Client: The target is a cytoplasmic protein from Clavibacter, with this sequence: MQTFLPYPDLAASMAVLDDKRLGKQRVETLQVMKALIVPGYGWQSHPVTRMWRGYRPALMEYQEATCAEWTRRGFADTCFEKTLAILAEVPEDLTAYTEGRFPQPPWWGREDMHRSHRSKLLAKAPELYRPAFPADPDDLDYVWPGASA
The starting binder, which serves as the first reference, is: SSEEFKKKAEKILERALELAKKKGAIDDNFTPEEFFEMYELFLEGSEDYSRENAEIFIEFFDDDIQEELRKLL

The two are predicted to dock like this:
Amino acid sequence: MQTFLPYPDLAASMAVLDDKRLGKQRVETLQVMKALIVPGYGWQSHPVTRMWRGYRPALMEYQEATCAEWTRRGFADTCFEKTLAILAEVPEDLTAYTEGRFPQPPWWGREDMHRSHRSKLLAKAPELYRPAFPADPDDLDYVWPGASA
Amino acid sequence: SSEEFKKKAEKILERALELAKKKGAIDDNFTPEEFFEMYELFLEGSEDYSRENAEIFIEFFDDDIQEELRKLL
Repeated sequence: MQTFLPYPDLAASMAVLDDKRLGKQRVETLQVMKALIVPGYGWQSHPVTRMWRGYRPALMEYQEATCAEWTRRGFADTCFEKTLAILAEVPEDLTAYTEGRFPQPPWWGREDMHRSHRSKLLAKAPELYRPAFPADPDDLDYVWPGASA
Repeated sequence: SSEEFKKKAEKILERALELAKKKGAIDDNFTPEEFFEMYELFLEGSEDYSRENAEIFIEFFDDDIQEELRKLL
């Protein structure tokens, strides 16, 4: 479980993901949104869920970028609608998202975190990611920034 | 065949869920049906139950669980 963000730029982050990992990212982001909203949902203790706690509109923007890149590549998507339906259970967050008035998480732009994501992508598929990340190490553990807890 | 890989994927998902619950990584009430829905969303109607897709999907889990699941591929 991860919300990959190799760069602070959403479009750049989604553009660099391979098709399979981008496709999976849509499902992972849906799961994180459910874990933030649905009581007792399966990923509630995971550090990725803690990262986004208090930042559901920003997570929806993240999903929007993920699903937009997926459909731009010519693939069908149902994860955007499903994620939005879950967000809509919290009307204040849905309003914040649709009005574009919401804070980013405080960890957004931390190079140690973004570098750890690039490193894990390199470890997973070096032939796909080394051209995009020529100088990054391939042996870092994920940095899990503290959420606003 | 595609049907053969589908059966392998279902077996992997059942084993993955069992391991994740045993390690406390996911709530005990997470159902196999919900987990199959996640895999189907990943496939988005392609019905491509290939080994490659199964290998990408198991990256959902931490490295130790992935290690166990690769033995089933």
The structures are computed, and so is every change in binding described here; none of it has been measured.

Client: The first mutation is A25→E, in the binder's loop between helices 1 and 2. What does it do?

Consultant: It is predicted to improve binding, so E25 joins the reference. A25 only grazes the target's G42 and W43. E25 rests against W43 and forms a hydrogen bond with it, and the binder's M38 now touches W43 too. The likely reason is reach: glutamate is longer than alanine and brings a polar group that can bond.

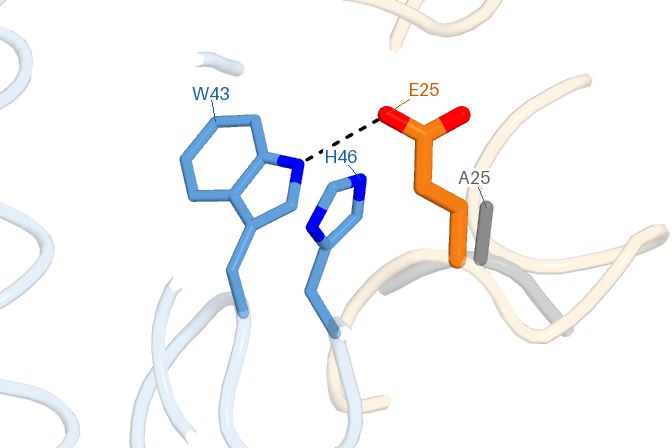
Close-up of A25→E beside the target's W43 and H46, with the old side chain gray, the new one orange and the target's residues blue. Each close-up shows one of several predicted models, with close polar atoms joined by dashes; the description keeps to bonds found in a majority of the models.

Client: The next step makes three mutations at once: E25→I in that loop, and M38→I and L41→E in helix 2. How does the set do?

Consultant: It underperforms the reference in silico, and none of the three is kept. I25 loses the hydrogen bond to the target's W43 and makes only slight contact there. I38 still meets Q31 but gives up V27 and W43. E41 gains a salt bridge with the target's K82 while losing C79. That new charge pairing evidently doesn't rescue the set, though the step can't say which mutation costs most.

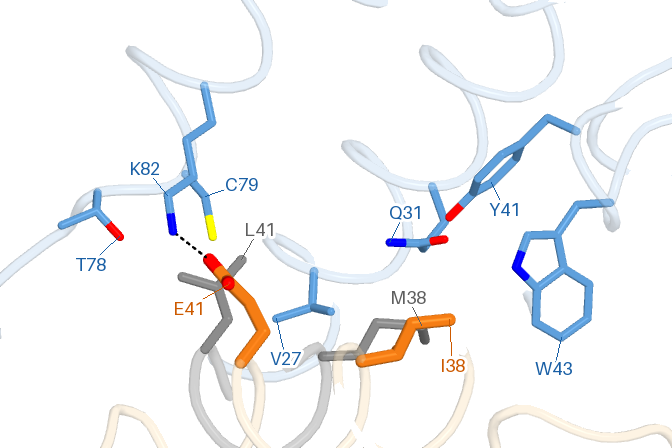
Close-up of L41→E and M38→I, with the target's V27, Q31, Y41, W43, T78, C79 and K82.

Client: What about F42→M, also in helix 2?

Consultant: Predicted binding is improved, and M42 enters the reference. Both side chains lie against the target's K24, so the contacts at 42 itself don't explain the gain. Elsewhere, the binder's D27 adds a side-chain hydrogen bond to the backbone of the target's G42, while F60 loses its contact with W43. At least an aromatic ring doesn't seem to be needed beside this lysine.

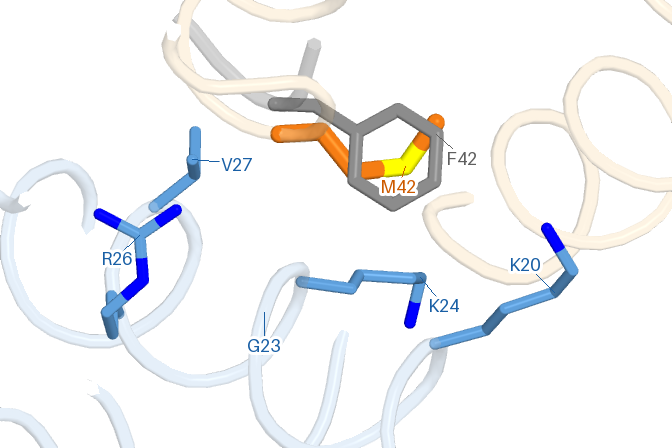
Close-up of F42→M, with the target's K20, G23, K24, R26 and V27.

Client: Now two together: D27→E in the loop before helix 2, and E34→R within that helix. What happens?

Consultant: The pair is predicted to weaken binding, so D27 and E34 stay. E27 keeps the backbone-to-backbone hydrogen bond with the target's G42 and reaches Q44, but it loses the side-chain hydrogen bond to G42's backbone and the contact with Y41. R34 settles against Y41, which E34 only brushes. Perhaps the shorter acid suits the tight space by the glycine, but the two mutations aren't separated here.

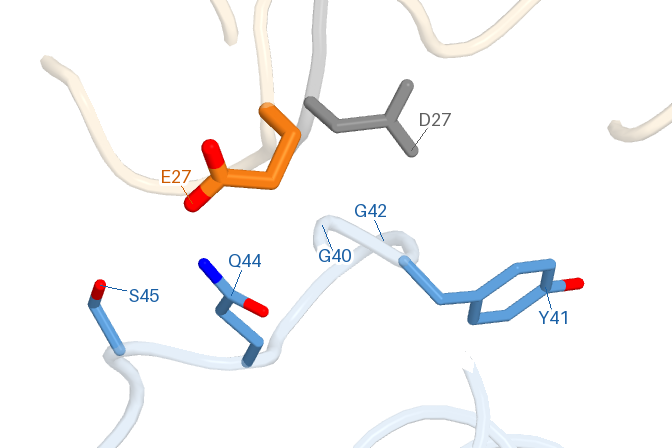
Close-up of D27→E, with the target's G40, Y41, G42, Q44 and S45.

Client: Next door is I26→L, tried alone. Does the shape of this greasy side chain matter?

Consultant: Apparently so: predicted binding is reduced, and I26 remains. Yet leucine touches the same two target residues as isoleucine, G42 and W43. The one loss is nearby, where D27 no longer makes its side-chain hydrogen bond to G42's backbone. The contacts explain little more than that.

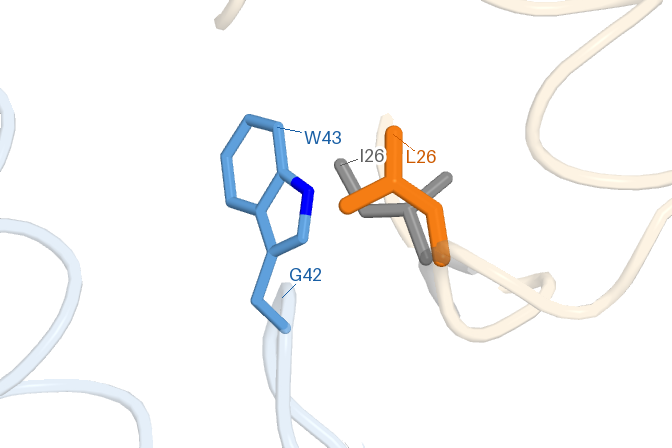
Close-up of I26→L, with the target's G42 and W43.

Client: Position 25 again, this time E25→W. How does a large aromatic fare?

Consultant: It is predicted to impair binding by a wide margin, and E25 stays. W25 leaves the target's W43, hydrogen bond included, and lies against H46 and P47 instead. D27 also loses its contact with Y41 and its side-chain bond to G42. A plausible reading is that the bulky ring can't stand in for the acid's polar contact.

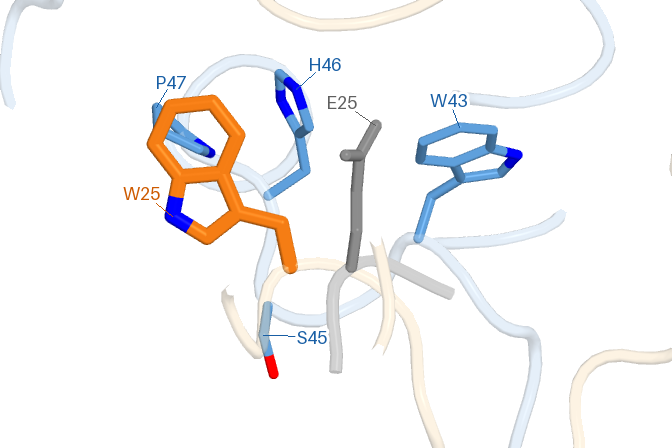
Close-up of E25→W, with the target's W43, S45, H46 and P47.

Client: E44 sits in the loop after helix 2. What does E44→L do?

Consultant: It sharply weakens predicted binding, so E44 is retained. In the reference, E44 forms a salt bridge with the target's R26 and hydrogen bonds to T78, both its side chain and its backbone. It manages this despite sitting close to D77, which carries the same charge. L44 has none of those bonds and rests on W70. Leucine has no charge to offer an arginine, which probably accounts for much of the loss.

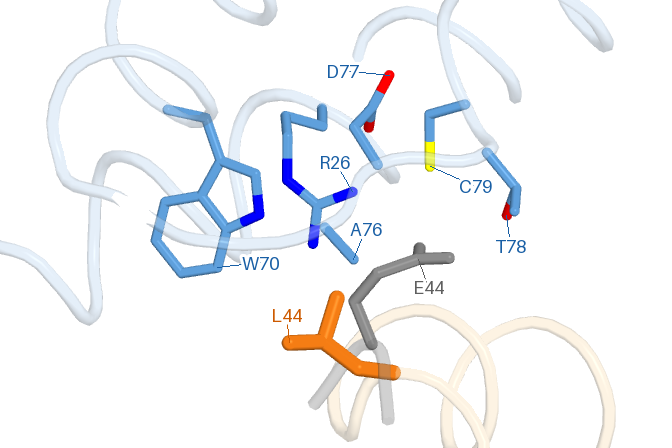
Close-up of E44→L, with the target's R26, W70, A76, D77, T78 and C79.

Client: And L41→F, in helix 2, facing the target's C79 and K82?

Consultant: This one underperforms the reference heavily in silico, and L41 stays. F41 touches V27 and C79 but loses K82, along with the hydrogen bond from the binder's own backbone at 41 to R26. Further off, E25 loses both its hydrogen bond and its contact with W43. The larger ring may simply not fit where leucine does.

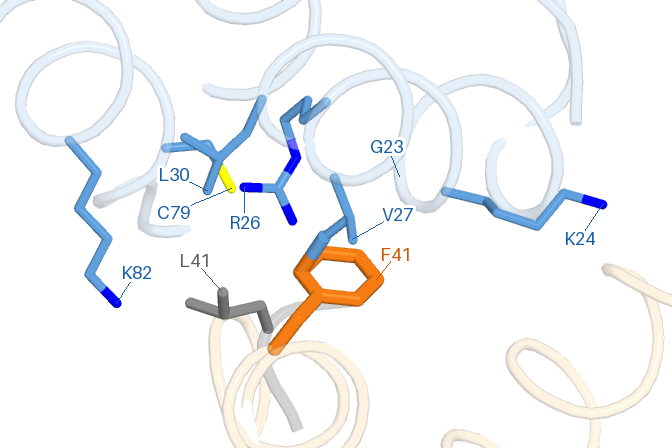
Close-up of L41→F, with the target's G23, K24, R26, V27, L30, C79 and K82.

Client: In helix 3, I56 lies against three basic target residues, K20, R21 and K24. What does I56→F do?

Consultant: Predicted binding is much reduced, so I56 is kept. F56 touches the same three residues, so its own contacts don't account for the drop. Around it, E59 loses its packing against K124 and D27 its side-chain bond to G42. Phenylalanine's extra bulk could be the trouble, but that is only a guess.

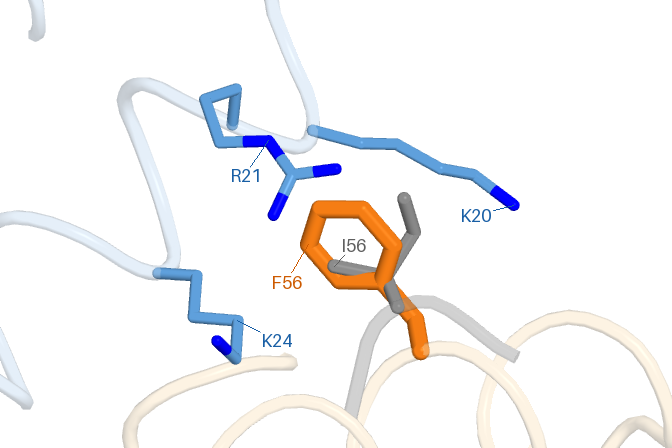
Close-up of I56→F, with the target's K20, R21 and K24.

Client: Now a triple step: S2→T in helix 1, I26→L again, and F35→L in helix 2. Where does that land?

Consultant: It outperforms the reference in silico, and all three mutations are carried forward. L26 again meets the target's G42 and W43. L35 gives up most of F35's contact with W43, and position 2 has no steady contact with the target either way. I26→L alone was predicted to weaken binding, so it doesn't explain the gain by itself. S2→T, F35→L or the combination may be responsible, and the contacts don't settle which.

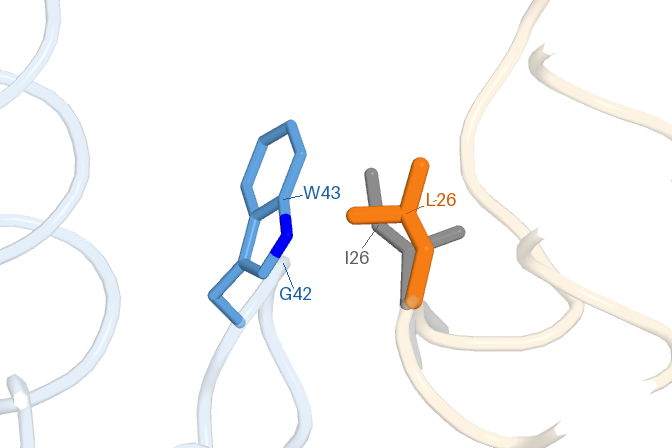
Close-up of I26→L, with the target's G42 and W43.

Client: D63→E, at helix 4, keeps the charge and lengthens the side chain. What changes?

Consultant: Predicted binding is essentially unchanged, so the reference keeps D63. That is informative, because D63's salt bridge with the target's K120 is lost and E63 makes only slight contact there. This charge pair seems to carry little weight in the prediction.

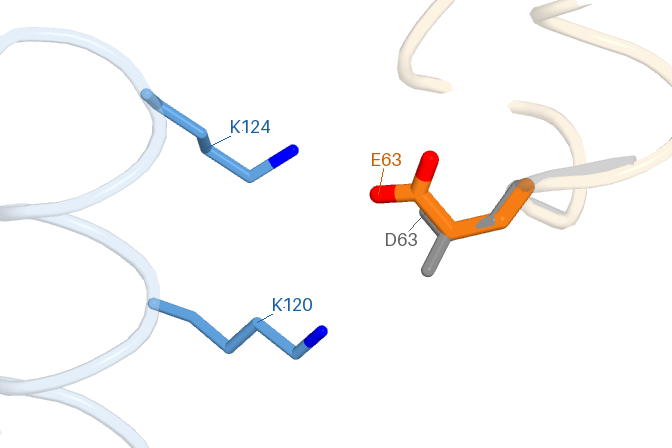
Close-up of D63→E, with the target's K120 and K124.

Client: Then two in helix 3 together: F57→L and F60→L. What is the result?

Consultant: The pair is predicted to strengthen binding, and both leucines enter the reference. Position 57 has no steady contact with the target before or after. L60 keeps the backbone-to-backbone hydrogen bond with M1 and the contacts with M1 and E28, drops K24 and V27, and gains W43. Leucine's smaller side chain may let the helix sit better here, though the two mutations aren't tested apart.

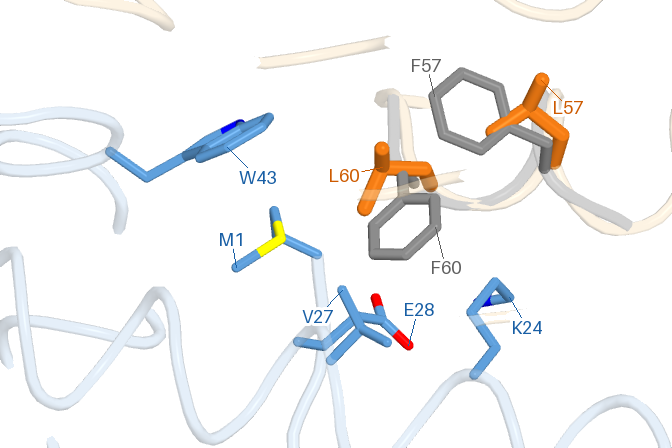
Close-up of F60→L and F57→L, with the target's M1, K24, V27, E28 and W43.

Client: What about D62→P, in the loop just before helix 4?

Consultant: It is predicted to impair binding, so D62 stays. D62 makes a hydrogen bond to the target's H46, and P62 has no steady contact at all. E25 and L60 also lose their contacts with W43. Proline's side chain can't form hydrogen bonds, which fits the direct loss.

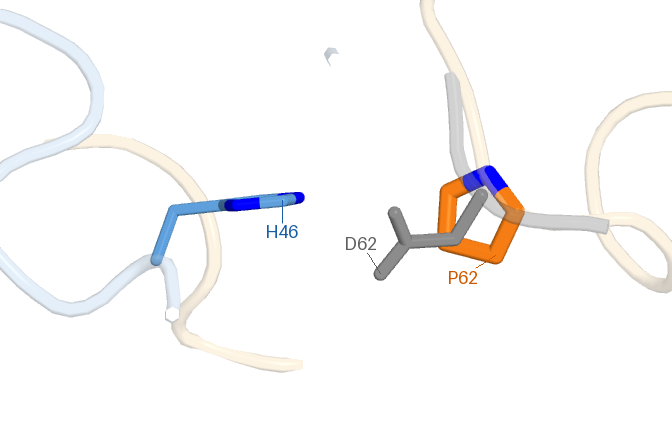
Close-up of D62→P, with the target's H46.

Client: D27→E returns, now with L35→I in helix 2. Any different?

Consultant: No, predicted binding is again reduced, and neither mutation is kept. E27 touches G40, Y41, G42 and Q44, more of the target than D27 does, but it still lacks the side-chain hydrogen bond to G42's backbone. I35 grazes W43 just as L35 does, and E25 loses W43. Both steps with D27→E lose that same bond, which hints that it matters, though each has a second mutation.

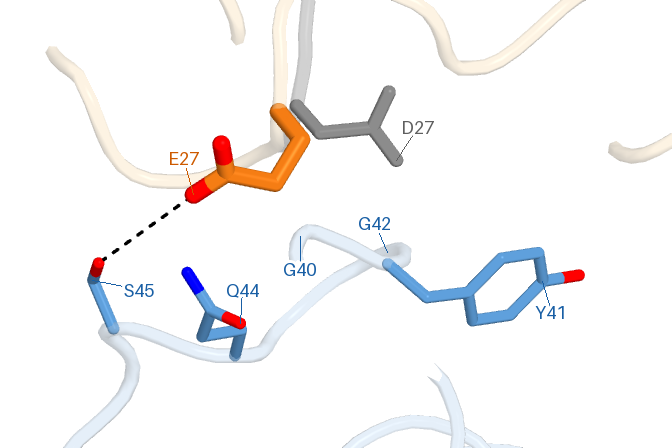
Close-up of D27→E, with the target's G40, Y41, G42, Q44 and S45.

Client: Next come two small trims in the first loop, E25→D and L26→V. How do they do together?

Consultant: The pair underperforms the reference in silico, so E25 and L26 remain. D25 has the same charge but is shorter, and it loses the hydrogen bond to the target's W43, keeping only faint contact. V26 still meets G42 and W43. Reach at 25 is the likelier problem, but the step doesn't isolate it.

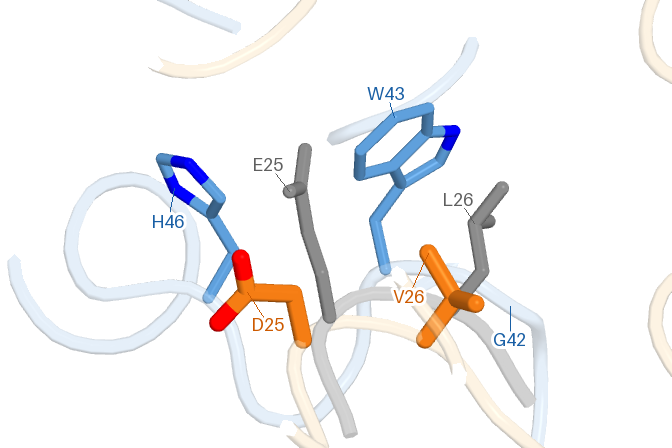
Close-up of E25→D and L26→V, with the target's G42, W43 and H46.

Client: And this triple: E25→Q, L26→I, and E59→G in helix 3?

Consultant: It is predicted to weaken binding greatly, and nothing is carried forward. E59 forms salt bridges with the target's R21 and K124, and glycine, with no side chain to speak of, loses both. Q25 makes only slight contact with W43 and H46, while I26 touches what L26 does. D27 and E34 lose hydrogen bonds as well. The missing charge at 59 is a natural suspect, not a proven one.

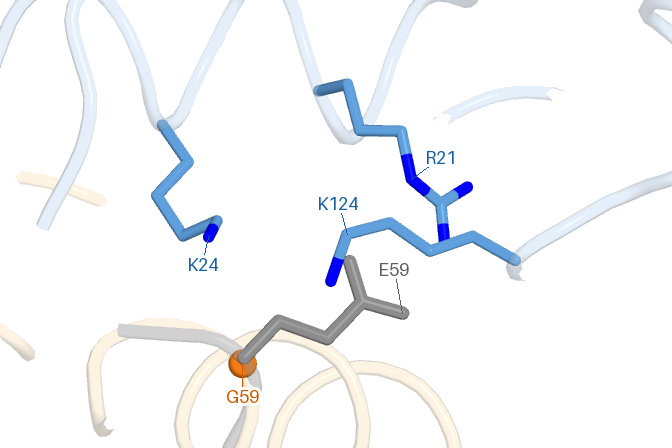
Close-up of E59→G, with the target's R21, K24 and K124.

Client: Back to the loop after helix 2 with E44→N, polar but uncharged. What does it do?

Consultant: Predicted binding is reduced, so E44 stays. N44 makes a hydrogen bond to the backbone of the target's A76 and rests on W70, but the salt bridge with R26 and both bonds to T78 are gone. Polarity without charge seems not to be enough.

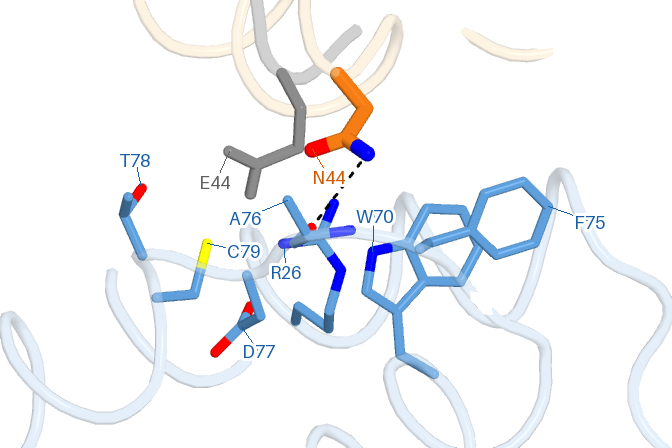
Close-up of E44→N, with the target's R26, W70, F75, A76, D77, T78 and C79.

Client: So which design stands at the end?

Consultant: The reference set by F57→L and F60→L, which also carries S2→T, A25→E, I26→L, F35→L and F42→M. It is predicted to bind far better than the starting design. Its sequence is: STEEFKKKAEKILERALELAKKKGELDDNFTPEELFEMYELMLEGSEDYSRENAEILIELFDDDIQEELRKLL

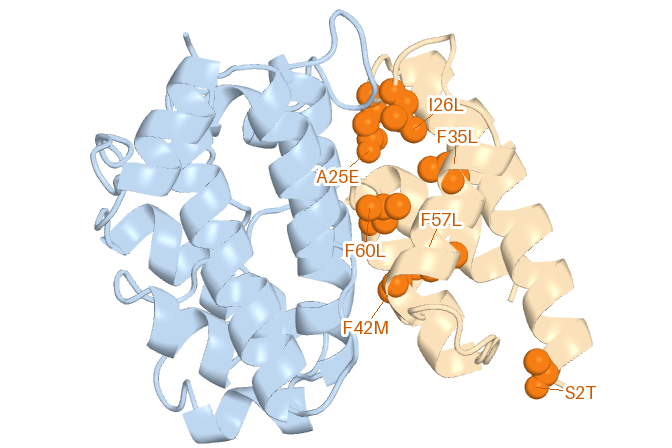
The whole final complex, with the target pale blue, the binder pale orange and the side chains that differ from the start shown as orange spheres.

Client: What does this target want from a binder?

Consultant: The predictions favor three things.

First, they favor a good grip on the target's loop from G40 to H46, above all W43. Position 25 does best with glutamate: alanine and tryptophan do worse alone, and isoleucine, aspartate and glutamine all sit in weaker sets. Aspartate is favored at 27, next to G42, and at 62, near H46. Position 26 wants a greasy side chain, but which one is unresolved, since leucine loses alone and wins in company.

Second, they favor acids facing the target's basic residues. E44, paired with R26 and bonded to T78, is the clearest case, as both leucine and asparagine do worse. E59, near R21 and K124, looks important, though it is only tested within a set. D63 appears more forgiving.

Third, they favor modest hydrophobic side chains along helices 2 and 3: leucine at 41, methionine at 42, isoleucine at 56 and, with less certainty, leucine at 60.

What to avoid is extra aromatic bulk at 25, 41 or 56, and losing the charge at 44. Touching the same target residues is no guarantee either: F56 does that and still fares far worse in the prediction.